The target is a ketosteroid isomerase-like protein from Pseudomonadota.

Target sequence: MYDFHEPAATYQVPTAAQIAAAQDWVARFEARWARPDADALRDLMHPETRNLIPPMAAPGDREAVVEHFRGVLAMLPDFVLRVVRWAPVGDTVIIEWEGAATVAGKPLTWRGVDRISLRGDKMYEGQVYWDTRGLAERIGAAMAA

Starting minibinder: MLTKEELKEEMKKAKEELRKMIENDASLEDFKQVFFQAMLTLFGNNGASIELYRKEMRALYELMKELKEKQAAQ

Predicted structure:
């Protein structure tokens, strides 16, 4: 695991301002993923953003994240994400989401969680948790059928 | 984990295969299989160089775009 900023284990009660920032960011996240455009994702990210998106082995910077999703959308042009639920913890928001795409004519859905630490109205650190091997296997199986 | 130099070589091979598929009018689905494996190689080795990752992911995207444009013209 990369050595991101690690908050204390004690629950960090978000302030009213932190809740408002998280709510705003989550709304913008959901809007950006309803009709995805890889370049538009920059609007969610601080210029110094670090984001670990498995199967990436190391965190990407803002431009690497844009290129990551440019590749994903080239392969899965109808790929979208929707927010299932979210919760703020201090300056951080935990977001459960559902992804959906069509692969070789077959609909696939999967779920994951993002941990997003905010600086102002932008993501500064991100970590994605999801079953990348399981999804890669389902994509491969759909393509082979 | 590949070194930067090994990753460059693997990506060179993948891009050469994808270019041949464009020349030979491979189906989009066959192209996507090779494209997907190349993306997985980049993802799993992006720690070697973030600059190389950005460059090579962009190059893969341009090849997919090229195939789609060629097929739309036919």
């Amino acid at each position: 695991m990369y050595d991101f900023h690690e908050p204390a284990a004690t629950y960090q009660v978000p302030t009213a301002a932190q809740i408002a920032a998280a709510q705003d960011w989550v709304a913008r996240f959901e809007a950006r993923w309803a009709r995805p455009d890889a370049d538009a994702l920059r609007d969610l990210m601080h210029p110094e953003t670090r984001n670990l998106i498995p199967p990436m082995a190391a965190p990407g910077d803002r431009e690497a994240v844009v290129e990551h999703f440019r590749g994903v959308l080239a392969m899965l042009p109808d790929f979208v994400l929707r927010v299932v639920r979210w919760a703020p913890v201090g300056d951080t928001v935990i977001i459960e989401w559902e992804g959906a795409a069509t692969v070789a004519g077959k609909p696939l859905t999967w779920r994951g969680v993002d941990r997003i630490s905010l600086r102002g109205d932008k993501m500064y650190e991100g970590q994605v948790y999801w079953d990348t091997r399981g999804l890669a296997e389902r994509i491969g199986a759909a393509m082979a059928a | 984990m590949l070194t930067k130099e090994e990753l460059k070589e693997e990506m060179k091979k993948a891009k050469e295969e994808l270019r041949k598929m464009i020349e030979n009018d491979a189906s989009l689905e066959d192209f996507k299989q090779v494209f997907f494996q190349a993306m997985l190689t980049l993802f799993g080795n992006n720690g070697a160089s973030i600059e190389l990752y950005r460059k090579e992911m962009r190059a893969l995207y341009e090849l997919m775009k090229e195939l789609k444009e060629k097929q739309a013209a036919q």

Nothing here has been measured in the lab: the structures and the effects on binding are all computational predictions.

The first design puts K32V/Y53F into the binder and is computed to be strongly unfavorable relative to the start. Binder K32, on helix 2, hydrogen bonds to the backbone of target M75 and lies against M75 and M143, while binder Y53, on helix 3, rests on target M56 and A64. Valine gives up lysine's reach and amino group, and phenylalanine drops the hydroxyl. The variant has no reliable bound model, and either change could be responsible, so the start remains the current lead.

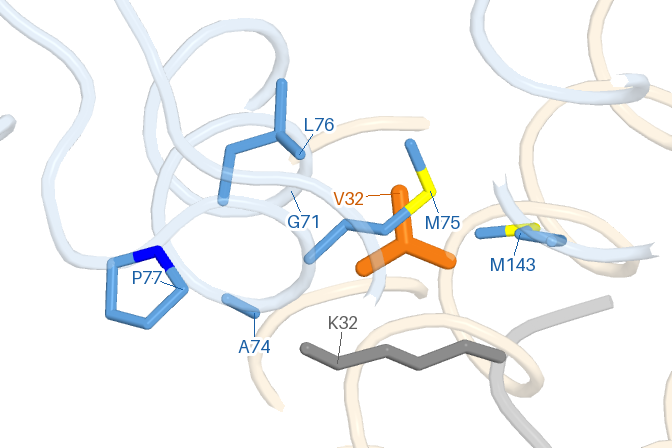
K32V laid onto the earlier pose, with the old side chain gray, the new one orange, and target residues including M75 and M143 blue. Only one of the repeated predictions is pictured each time, with dashes for its possible hydrogen bonds; only those that persist from model to model count as bonds in the text.

F43D, on binder helix 2, is computed to be unfavorable. The phenylalanine sits against target P55 and H68, and its backbone hydrogen bonds to that of target A57. Aspartate could in principle keep a backbone bond, so the likelier cost is trading a broad nonpolar ring for a small charged group, though its placement is uncertain. F43 stays.

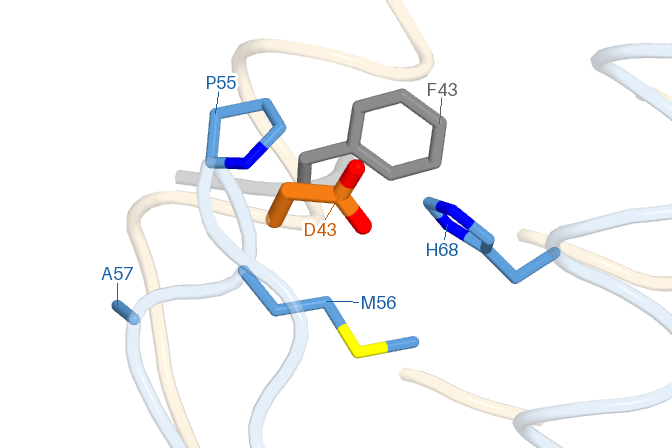
F43D superimposed on the earlier pose, near target P55, M56, A57 and H68.

On helix 3, R54W comes out as highly unfavorable in the calculation. Binder R54 forms a salt bridge with target D61 and runs alongside E63 and A64. Tryptophan removes a positive charge from this acidic patch and adds a rigid double ring, either of which might explain why no convincing complex emerges.

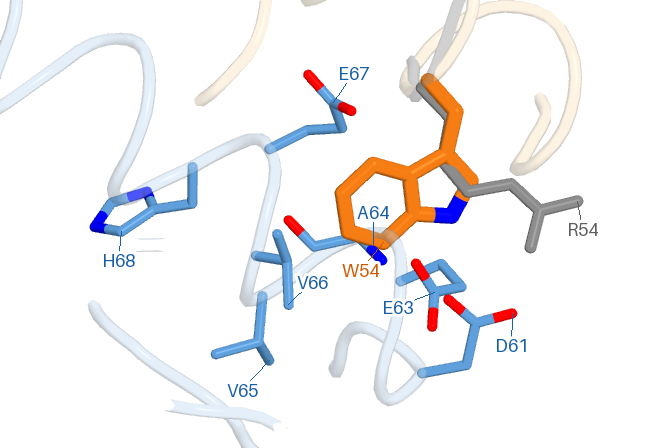
R54W overlaid on the earlier pose, with target D61, E63, A64 and E67.

Together, I50H/K68F are computed to be unfavorable. In the current lead, I50 covers target G60, D61 and A64, and K68, farther along helix 3, only grazes target A74. The fuller contacts at position 50 make it the more obvious suspect, but with two changes and no dependable structure, that is only a guess. Neither is kept.

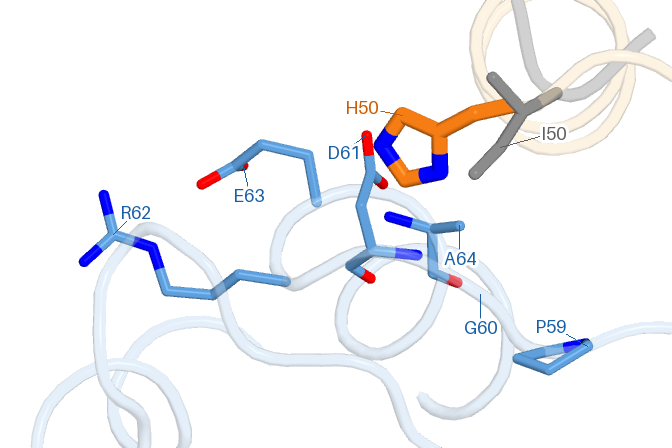
I50H placed on the earlier pose, beside target G60, D61 and A64.

F35Y is computed to be strongly favorable and becomes the current lead. This helix 2 ring lies on target G71 and M75 both before and after the change, and the added hydroxyl now hydrogen bonds to the G71 backbone. Glycine leaves the main chain of a helix accessible, which probably lets tyrosine add a polar anchor without sacrificing packing. Elsewhere, binder M39 and M64 both pick up contact with target M75, and M39 lets go of target V72.

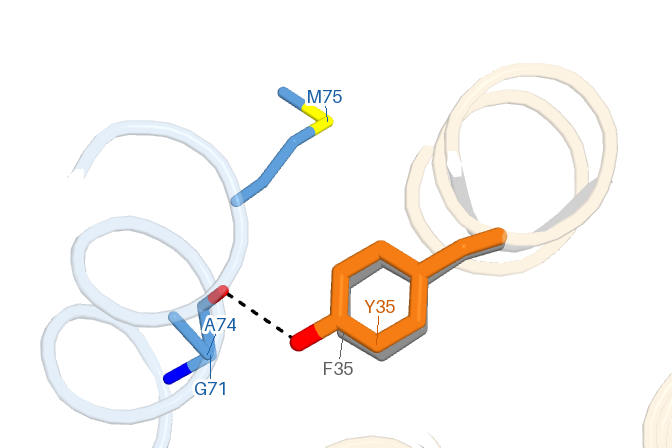
F35Y with target G71, A74 and M75.

Added to that design, R54K gives a favorable prediction and is carried forward. Lysine preserves the salt bridge to target D61 and the contacts with E63 and A64, and in this model it also reaches E67. A slimmer cation may simply fit the acidic patch better. The surroundings shift too: binder I50 loses touch with target G60 and D61, and binder E51 ends up near the like-charged D61.

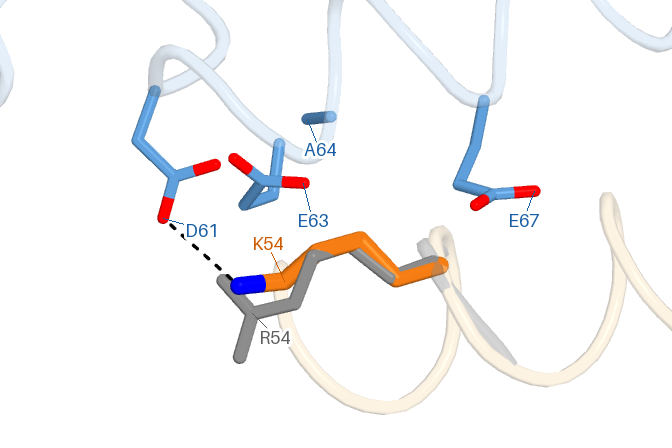
R54K among target D61, E63, A64 and E67.

The pair E29I/I50N is computed to be favorable, and both changes join the current lead. On helix 2, E29 hardly meets target A104, whereas isoleucine settles against that nonpolar loop residue. On helix 3, I50 is by now touching only target A64, and asparagine exchanges that contact for a hydrogen bond to target D61. Each new side chain suits its partner chemically, but their contributions can't be separated.

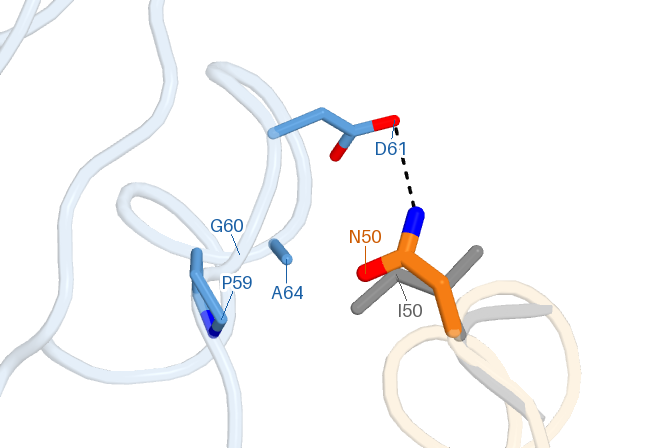
I50N next to target P59, G60, D61 and A64.

K32M is computed to be roughly neutral, so the current lead keeps its lysine. Methionine loses the hydrogen bond to the target M75 backbone but stays against M75 and adds contact with M143. This suggests that the bond is dispensable when a long, flexible side chain makes up for it with packing.

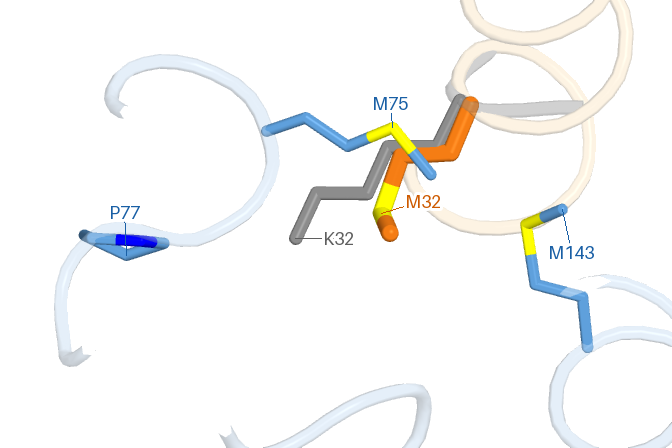
K32M beside target M75, P77 and M143.

For N50Y, the computed effect is strongly unfavorable. Binder N50 hydrogen bonds to target D61, while tyrosine instead leans on target P59 and bonds to its backbone. Binder E51 also ceases to sit near target D61, which ought to help, so the contacts alone don't account for so large a drop. A bulky ring may be a poor fit beside this loop.

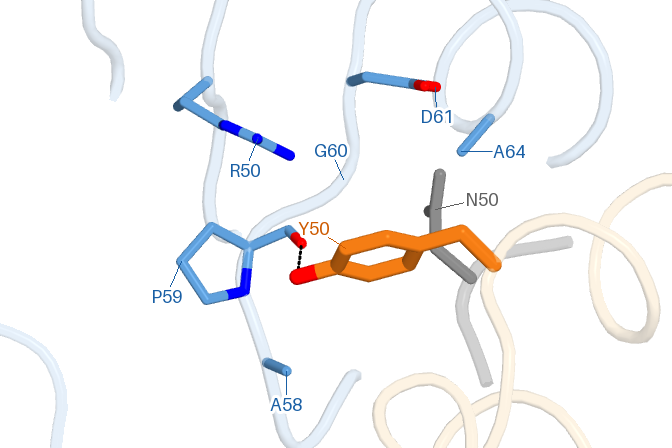
N50Y with target P59, G60, D61 and their neighbors.

Y35D/L40V is also computed to be very unfavorable. Aspartate removes the binder ring that covers target G71 and M75, and is probably too short to reach the G71 backbone. Binder L40, on the same helix, makes only glancing contact with target P55. Losing Y35 is thus the more plausible cause, although neither change is tested alone and the variant can't be placed reliably.

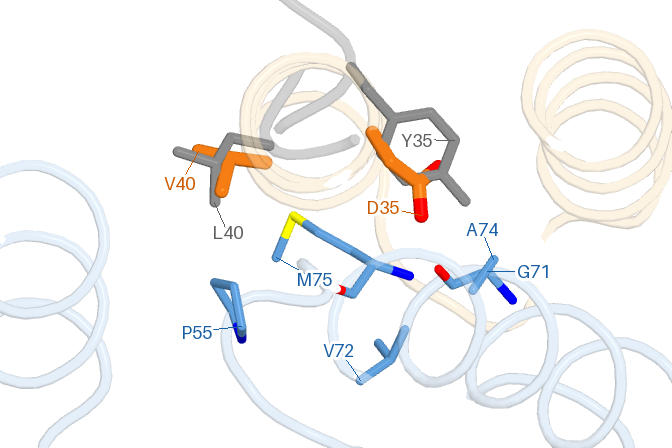
Y35D/L40V laid over the earlier pose, with target P55, G71 and M75.

The prediction for Y61I is unfavorable. Binder Y61, on helix 3, spans target R70 and A74, and isoleucine keeps R70 but touches G71 in place of A74. Binder M57 gains contact with target G71, but binder N50 loses its bond to target D61, and binder R58 parts from target R70, shedding both packing and a possible repulsion. A smaller, branched side chain seems to alter how the whole helix sits, and Y61 is retained.

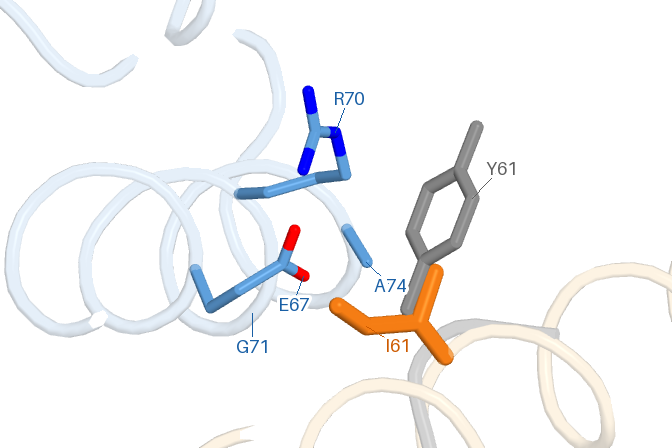
Y61I against target E67, R70, G71 and A74.

N50E/K68I makes essentially no computed difference and is not adopted. Binder E50 forms a salt bridge with the target's R50, contacts G60, D61 and A64, and hydrogen bonds to the D61 backbone, at the price of bringing two negative charges together. Meanwhile, binder K68 bonds to the backbone of target A74 in the current lead, and I68 finds no lasting partner. The gains and losses may cancel.

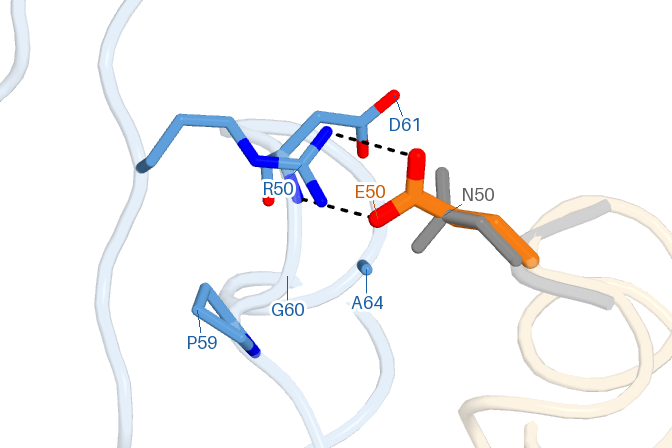
N50E near target R50, G60, D61 and A64.

K54Y is computed to be sharply unfavorable. The binder lysine pairs with target D61 and lies along E63 and A64, and with tyrosine there is no well-defined complex. This echoes R54W: both aromatic replacements fare badly where both flexible cations are accepted, although lost charge and added bulk can't be told apart.

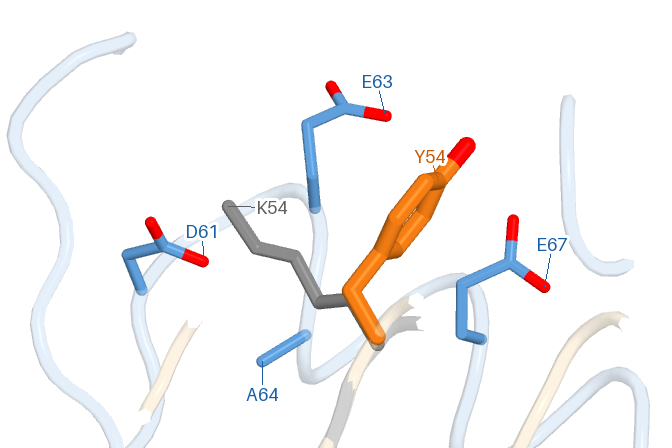
K54Y superimposed on the earlier pose, facing target D61, E63, A64 and E67.

With M57Y, the calculation is again heavily unfavorable. Binder M57, on helix 3, nestles against E67 and H68 of the target helix. Methionine can bend to fit a confined space, so a rigid ring may crowd the two helices, but no trustworthy bound model is available to confirm that.

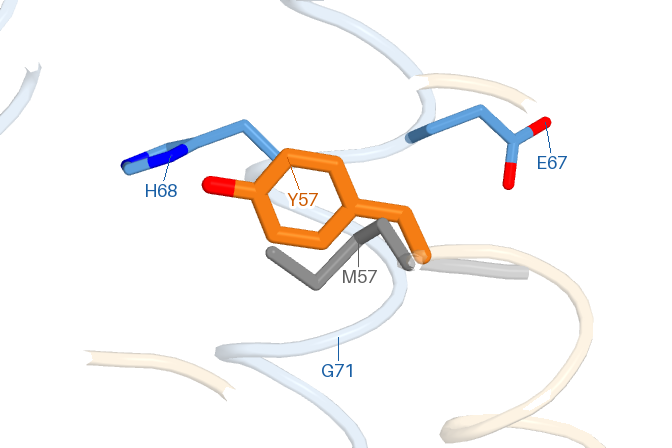
M57Y overlaid on the earlier pose, by target E67, H68 and G71.

Reversing a charge with K32E has a large unfavorable computed effect. Binder K32 lies on target M75 and hydrogen bonds to its backbone, whereas glutamate cannot donate such a bond and yields no settled complex. Since methionine is tolerated without that bond, the more likely problem is a shorter, negatively charged side chain next to nonpolar surface and backbone carbonyls.

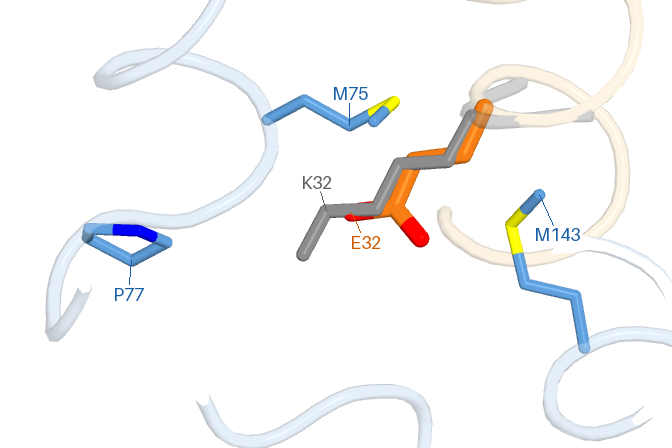
K32E placed on the earlier pose, with target M75, P77 and M143.

E51D/Y61H is computed to be unfavorable, leaving the current lead unchanged. Shortening binder E51 takes its charge away from target D61, which looks helpful in principle. However, binder H61 touches only target R70 and no longer A74, and binder R58 loses its packing against R70. The lost A74 contact recalls Y61I, though this pair doesn't isolate the cause.

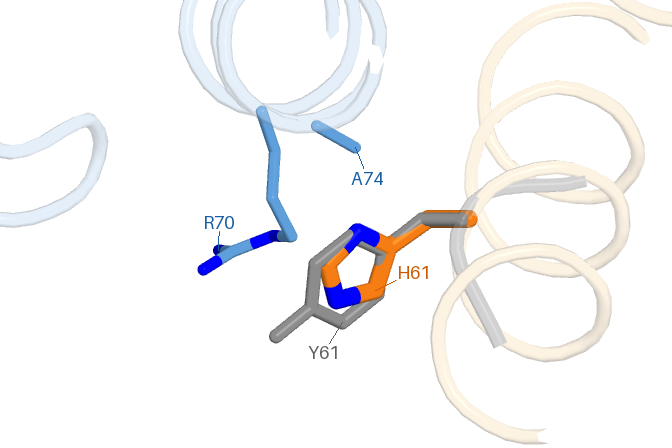
Y61H alongside target R70 and A74.

The best design overall carries E29I/F35Y/I50N/R54K. It is computed to be far more favorable than the start, and its interface is predicted with confidence.

Its sequence: MLTKEELKEEMKKAKEELRKMIENDASLIDFKQVYFQAMLTLFGNNGASNELYKKEMRALYELMKELKEKQAAQ

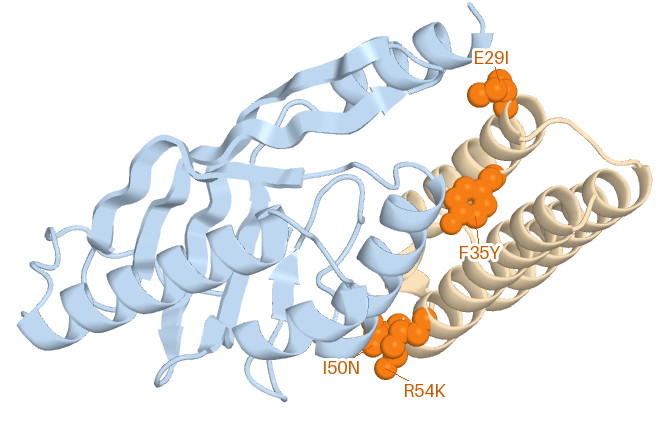
The whole final complex, with the target pale blue, the binder pale orange, and the side chains of E29I/F35Y/I50N/R54K as orange spheres.

Against this target, the predictions favor a largely nonpolar helix 2 face supported by hydrogen bonds to the target's backbone. Binder Y35, F36 and M39 gather around target M75, with tyrosine much preferred to phenylalanine at 35, probably for its bond to target G71. Position 32 takes a long side chain, lysine or methionine. Binder F43 and N46 engage the target loop from P55 to A58, and isoleucine at 29 fits against target A104, though it is tested only in a pair.

On helix 3, they favor a flexible positive charge at 54 facing target D61, with lysine ahead of arginine. They also prefer methionine at 57 and a tyrosine at 61 that spans target R70 and A74. Position 50 accepts a polar, nonaromatic residue such as asparagine or glutamate, again on evidence from paired changes. The things to avoid are acidic residues at binder positions 32, 43 and probably 35, aromatic rings at 50, 54 and 57, and smaller side chains at 61.